# A nanobody against a MutS-like domain from Bacteroides

The surface this nanobody covers takes in an exposed β-strand, the helices and loop beside it, and the tail of the chain. It belongs to a Bacteroides protein containing a DNA mismatch repair MutS-like N-terminal domain.

Target sequence: MIELFDNLKNIYPDKIILLRIDNYYELYREDAKRASGVLHINALTRIVNDEDISVIRFHMQDLSRNLEKLVRGGLKVAIYDDKL

Starting nanobody: QVQLVETGGGLVQAGGSLRLSCAASGRTSGISFIAWFRQAPGTEREFVALILRSGSTFYADSVKGRFVISRDNDKNMAYLQMNSLKSEDTAIYYCGADLDRRGDVLIFDESEFYWGQGTQVTVSS

A model of the two together, with the target as the first chain:
């Protein structure tokens, strides 16, 4: 999943990446830090291959509300979700 | 190239209803979603509603329960049914579309949308 995030950031470097994981959307790294301030959701630390990675997650039911907050915060968003 | 044309705007009394239409033409097969935005004088353009190719819908909190977005993929049309209108809904309404052809990524970036010319909605008290 972190490799997919890094690949999508290469394609969409100016956009916040939301990844669908099961019933949640997740944001990683710098995207998580930026989104934390806008969404008022505390970022967690996840350790992947001895690297500390900032993570935010929220339930898919909150996508509309959180997408609106991100856009109102001036952020451009790319959502990876093959079920949308 | 995609071209978008809004129709259905006008003057309506508070509490009334209007239905806006957005007609898409050109290379419409790549449209991932159609959205409505609005802009009142002296404000930034704000999100109203969005409908994906799948039919999934998203609404701004200010219009939830009053507005209904729908689409007809065969006719490349999207519609915004606006009920229980308030003076605060007075604005120019724009439809926008994004052309993301990956099928698994939705791009929400207003600077990359195709935009219509807008239709005026005026709600009088």
């Amino acid at each position: 999943m972190i490799e997919l995030f890094d690949n999508l950031k290469n394609i969409y470097p100016d956009k916040i990446i939301l990844l669908r994981i099961d019933n949640y959307y997740e944001l990683y790294r710098e995207d998580a830090k930026r989104a934390s301030g806008v969404l008022h959701i505390n970022a967690l630390t996840r350790i992947v291959n001895d690297e500390d990675i900032s993570v935010i997650r929220f339930h898919m039911q909150d996508l509309s509300r959180n997408l609106e907050k991100l856009v109102r915060g001036g952020l451009k968003v790319a959502i990876y979700d093959d079920k949308l | 190239q995609v071209q978008l044309v809004e129709t259905g705007g006008g003057l309506v009394q508070a509490g009334g209803s209007l239905r806006l239409s957005c007609a898409a033409s050109g290379r419409t097969s790549g449209i991932s979603f159609i959205a409505w935005f609005r802009q009142a004088p002296g404000t930034e353009r704000e999100f109203v509603a969005l409908i994906l190719r799948s039919g999934s819908t998203f609404y701004a909190d200010s219009v939830k329960g009053r507005f209904v977005i729908s689409r007809d993929n065969d006719k490349n049309m999207a519609y915004l049914q606006m009920n229980s209108l308030k003076s605060e809904d007075t604005a120019i309404y724009y439809c926008g579309a994004d052309l993301d052809r990956r099928g698994d990524v939705l791009i929400f970036d207003e600077s990359e949308f195709y935009w219509g010319q807008g239709t005026q909605v005026t709600v009088s008290s």

All structures and binding outcomes here are computer predictions, not measurements. Numbering runs sequentially along each chain rather than following an antibody scheme. Each mutant is built on the incumbent, the best design so far, and compared with it.

## The CDR3 strand and the target's tail

Does a mutant with Asp104Val and Ile107Tyr gain or lose affinity? The binder's Asp104 touches target Tyr80 and Asp82 and pairs its backbone with Asp81, while Ile107 rests against target Tyr12, Lys15 and Ala78. It is predicted to lose affinity. No reliable bound structure emerges. Tyrosine may be too bulky here, but either replacement could be responsible.

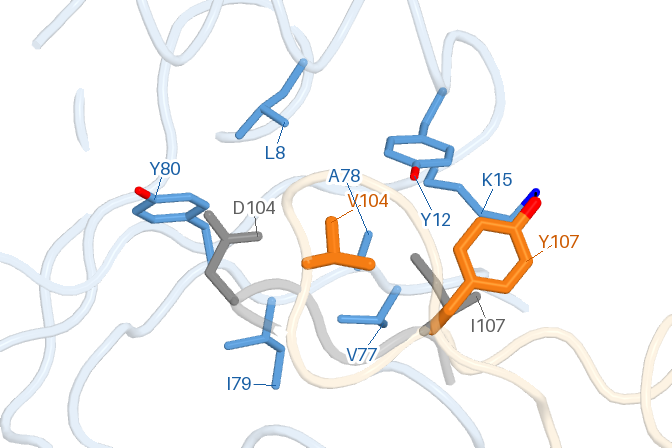
Ile107Tyr and Asp104Val near target Tyr12, Lys15 and Tyr80, with old side chains gray, new ones orange and target residues blue. Only one of the repeated predictions is pictured each time, with dashes for its possible hydrogen bonds; some don't hold up in repeat predictions, and the text doesn't count them.

Do Leu52Ile and Asp109Glu favour or disfavour binding? The binder's Leu52 touches target Leu84, and Asp109 forms salt bridges with target Lys15 and Lys76, close to the like-charged Asp14. The pair strongly disfavours predicted binding, leaving the docking uncertain. Glutamate keeps the charge, but its extra length might fit poorly between the lysines.

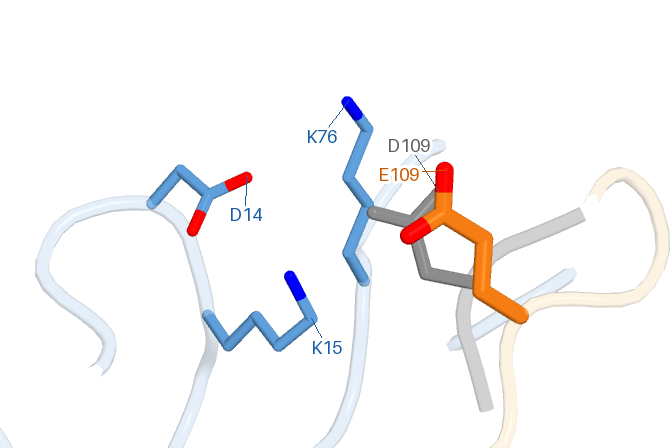
Asp109Glu beside target Asp14, Lys15 and Lys76.

What happens when Leu52Thr alone alters that contact with target Leu84? Binding probably improves in the model, and this mutant becomes the incumbent. Thr52 still touches Leu84, while the binder gains hydrogen bonds from Ser54 to the target's Lys83 backbone and from the Asp61 backbone to target Glu68. A smaller side chain may let CDR2 settle closer to the tail.

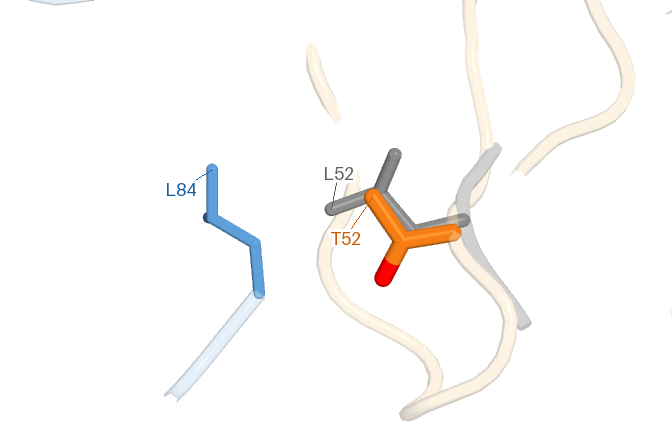
Leu52Thr next to target Leu84.

## CDR3 and its flanks

Is binding preserved, improved or reduced by Asp100Tyr, at a binder position with no lasting target contact? Predicted binding is reduced. Tyr100 finds no steady partner either, the binder's Ser54 loses its hydrogen bond, and its Asp104 sits near the like-charged target Asp82. The effect may be indirect, through the shape of CDR3.

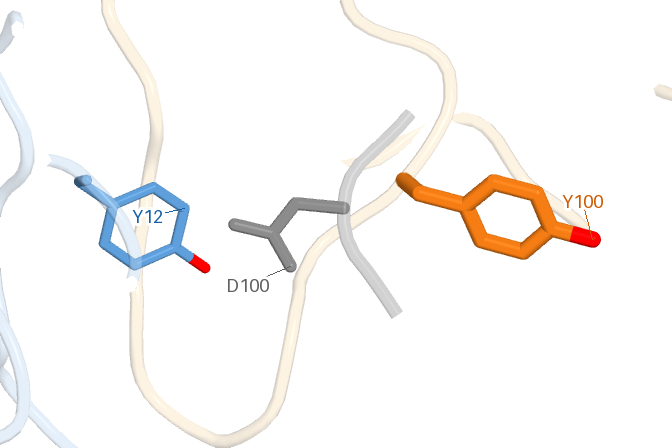
Asp100Tyr near target Tyr12.

Is a mutant with Thr52Ala and Asp109Glu the better binder, given that the old residues meet target Leu84 and the Lys15–Lys76 pair, respectively? No, it is predicted to be far worse, with no dependable placement on the target. Glu109 is common to two steep losses, which casts suspicion on it, although both mutants also change position 52.

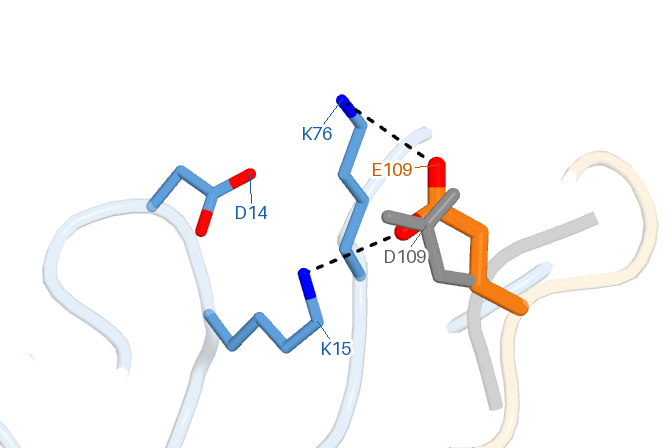
Asp109Glu among target Asp14, Lys15 and Lys76.

Does the binder gain or lose affinity with Arg102Val and Asp104Thr? Arg102 leans on target Tyr12, and Asp104 meets target Tyr80, Asp81 and Asp82. It loses affinity in the prediction. Both new residues keep those contacts, and the binder's Ser54 moves its hydrogen bond from the target's Lys83 backbone to that of Leu84. The contacts do not explain the loss.

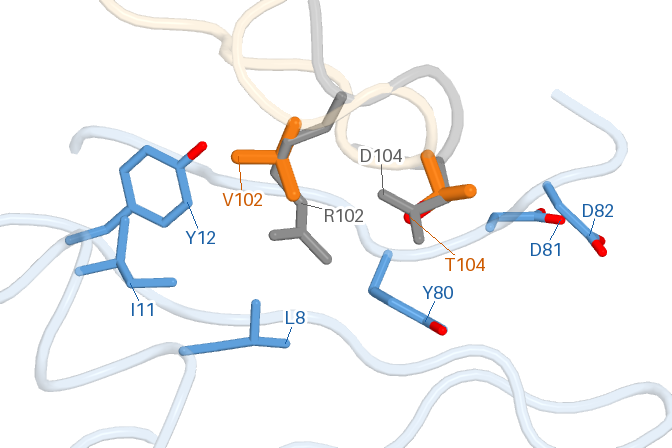
Asp104Thr and Arg102Val with target Tyr12, Tyr80, Asp81 and Asp82.

Does Arg101Lys, at a binder position that makes no steady contact, favour or disfavour binding? It is predicted to do neither, and the incumbent stays. Lysine keeps the positive charge and likewise finds no partner, so the interface probably changes little.

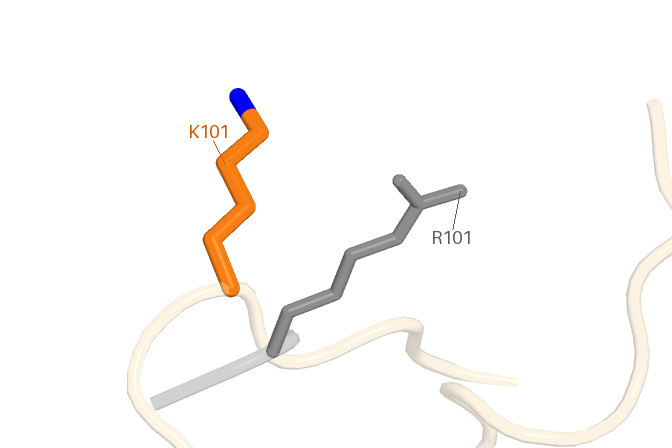
Arg101Lys, with no target residue near enough to draw.

What happens when the binder carries Ser56Asp and Ile107Phe? Ser56 only grazes target Lys83 and Leu84, while Ile107 sits against target Tyr12, Lys15 and Ala78. Modelled binding deteriorates sharply, and no convincing complex forms. A second aromatic at 107 accompanies a loss, suggesting limited room, though the new charge at 56 could also be costly.

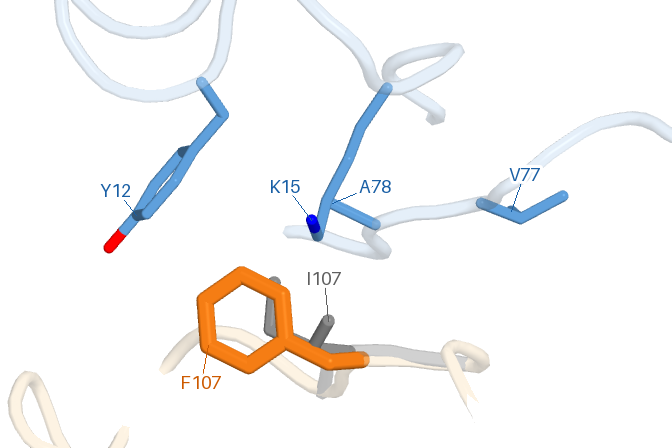
Ile107Phe against target Tyr12, Lys15, Val77 and Ala78.

Is binding preserved, improved or reduced by Arg102Leu and Ile107Val, where both old residues touch target Tyr12 and Ile107 also meets Lys15 and Ala78? Predicted binding is preserved, and the incumbent remains. Leu102 adds target Ile11, Val107 gives up Ala78, and the binder's Ser54 loses its hydrogen bond. Small gains and losses may cancel.

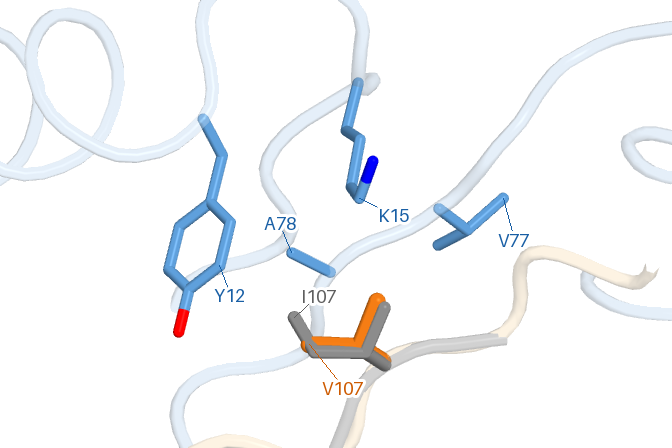
Ile107Val against target Tyr12, Lys15, Val77 and Ala78.

## The paired strand and the neighbouring helices

Is Leu106Pro the better binder, when Leu106 both touches target Ile79 and shares a backbone hydrogen bond with it? No, it is predicted to be much worse, and its position on the target is unresolved. Proline lacks an amide hydrogen and restricts the backbone, so it probably breaks the strand pairing.

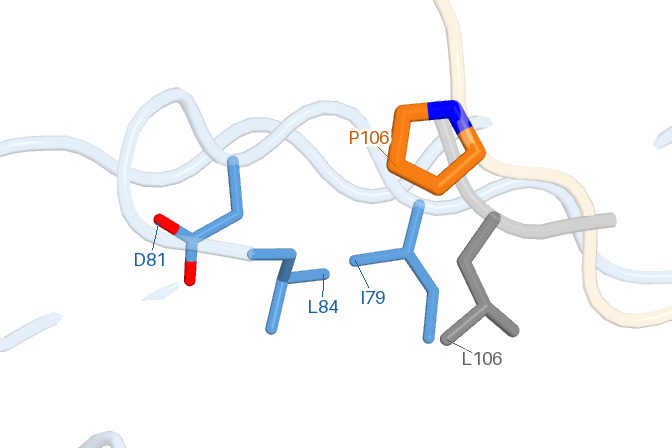
Leu106Pro near target Ile79, Asp81 and Leu84.

Does a mutant with Phe58Leu and Ile107Val gain or lose affinity? The binder's Phe58 covers target Leu63, Ser64 and Leu84, and Ile107 meets target Tyr12, Lys15 and Ala78. It gains predicted affinity, and both replacements enter the incumbent. Leu58 keeps only Leu63, and Val107 keeps Tyr12 and Lys15. The binder's Ser56 now rests on target Leu84, and Ser54 bonds to that residue's backbone instead of Lys83's. Less bulk may let CDR2 fit better, but neither replacement is tested alone.

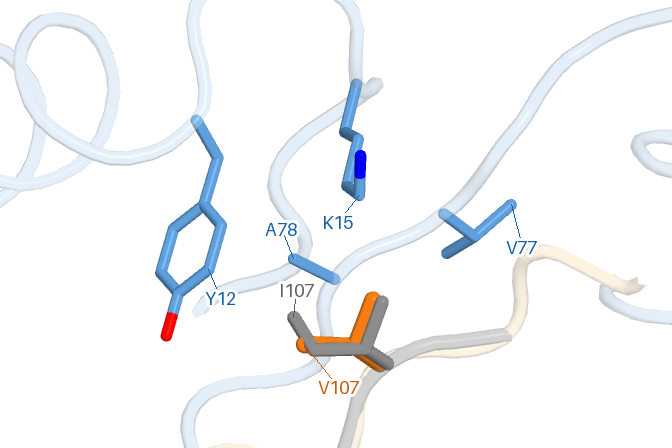
Ile107Val beside target Tyr12, Lys15, Val77 and Ala78.

Does Val105Tyr favour or disfavour binding, where the binder's valine lies against target Tyr12 and Tyr80? It disfavours binding in the model. Tyr105 keeps both contacts and adds target Leu8, and the binder's Glu112 is no longer close to the like-charged target Asp14. These apparent benefits leave the loss unexplained, though the ring may strain the fit.

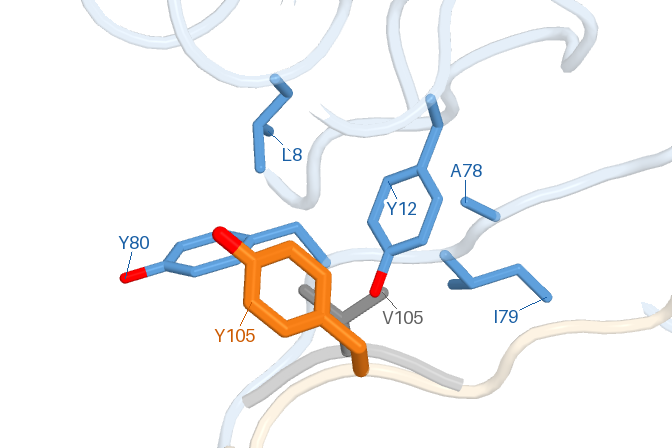
Val105Tyr among target Leu8, Tyr12, Ala78 and Tyr80.

What happens with Arg102Leu and Phe108Val? The binder's Arg102 touches target Tyr12, while Phe108 lies on target Leu67 and Val71 and pairs its backbone with Val77. Predicted binding deteriorates greatly. Leu102 again adds target Ile11. Val108 keeps the backbone bond and Leu67 but no longer reaches Val71, and the binder's Val105 loses target Tyr80. Since Leu102 appeared earlier in a neutral mutant, the likelier cause is an underfilled hydrophobic patch at 108.

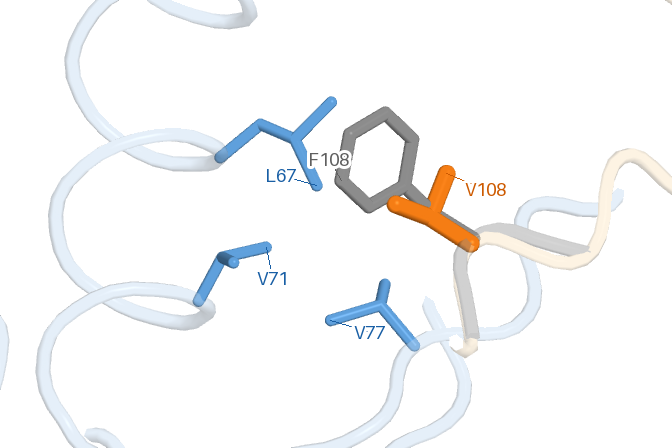
Phe108Val facing target Leu67, Val71 and Val77.

## The charged patch and the tail

Is binding preserved, improved or reduced by Asp100Lys and Asp109Arg? In this incumbent, Asp100 hydrogen-bonds to target Tyr12, and Asp109 bridges target Lys15 and Lys76. Predicted binding is greatly reduced, with no trustworthy complex. Arginine would turn attraction to the lysines into repulsion, although the charge reversal at 100 may contribute.

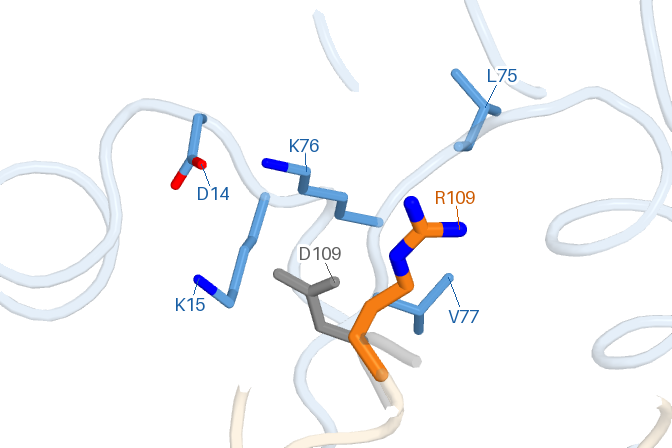
Asp109Arg facing target Asp14, Lys15 and Lys76.

Is Thr52Leu, which restores the original side chain against target Leu84, the better binder? No, it is predicted to be far worse. Leu52 touches Leu84, but the binder's Ser54 and Ser56 lose their hold on it, and its Asp104 loses target Asp82. As in the earlier comparison, leucine seems to crowd the tail away from neighbouring binder residues.

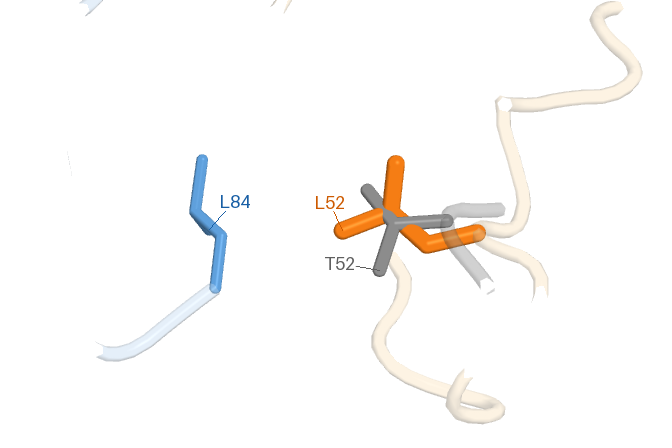
Thr52Leu next to target Leu84.

Does a mutant with Ser54Arg and Asp100Glu gain or lose affinity? The binder's Ser54 hydrogen-bonds to the target's Leu84 backbone, and Asp100 to target Tyr12. It is predicted to gain affinity and becomes the incumbent. Arg54 lies against Leu84, Glu100 has no steady contact, and the binder's Asp61 gains a salt bridge with target Arg65, while Asp104 loses target Tyr80. Arginine may suit the acidic tail, but the credit cannot be divided between the replacements.

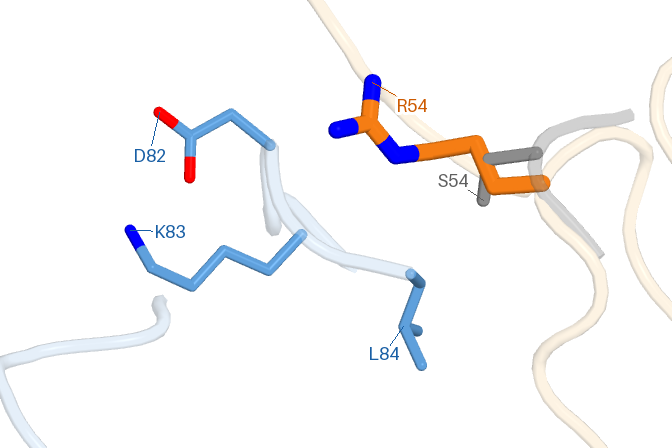
Ser54Arg beside target Asp82, Lys83 and Leu84.

## The whole interface

This last mutant is the best overall, carrying Leu52Thr, Ser54Arg, Phe58Leu, Asp100Glu and Ile107Val. It is predicted to bind far better than the starting nanobody, with a confidently modelled interface.

Final nanobody: QVQLVETGGGLVQAGGSLRLSCAASGRTSGISFIAWFRQAPGTEREFVALITRRGSTLYADSVKGRFVISRDNDKNMAYLQMNSLKSEDTAIYYCGADLERRGDVLVFDESEFYWGQGTQVTVSS

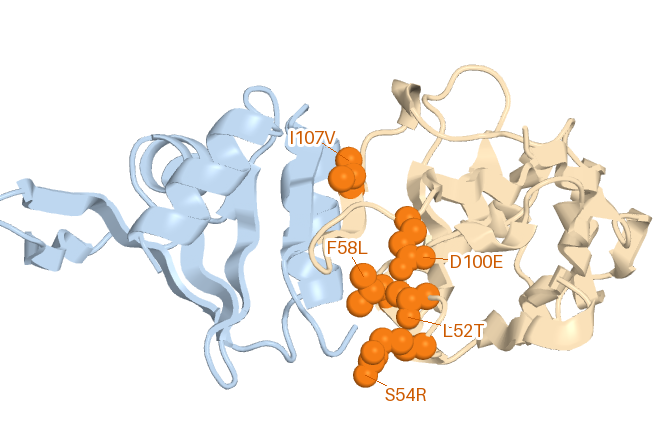
The final complex, with the target pale blue, the binder pale orange and the side chains that differ from the start as orange spheres.

What does this target want from a binder? The predictions favour a CDR3 strand whose positions 104, 106 and 108 pair with the backbone of target Asp81, Ile79 and Val77. Along it, they favour compact aliphatic side chains at 105 and 107, a large hydrophobic one such as Phe108 over target Leu67 and Val71, and the short acidic Asp109 between target Lys15 and Lys76.

In CDR2, they favour threonine over leucine at 52, with Arg54 and Ser56 also meeting target Leu84 and Leu58 on target Leu63. The framework's Glu46 and Asp61 add salt bridges to target Arg72 and Arg65.

The predictions argue against proline at 106 and tyrosine at 100 or 105. On the weaker evidence of paired replacements, they also discourage aromatics at 107, a small residue at 108, valine or threonine at 104, and a longer or positive side chain at 109.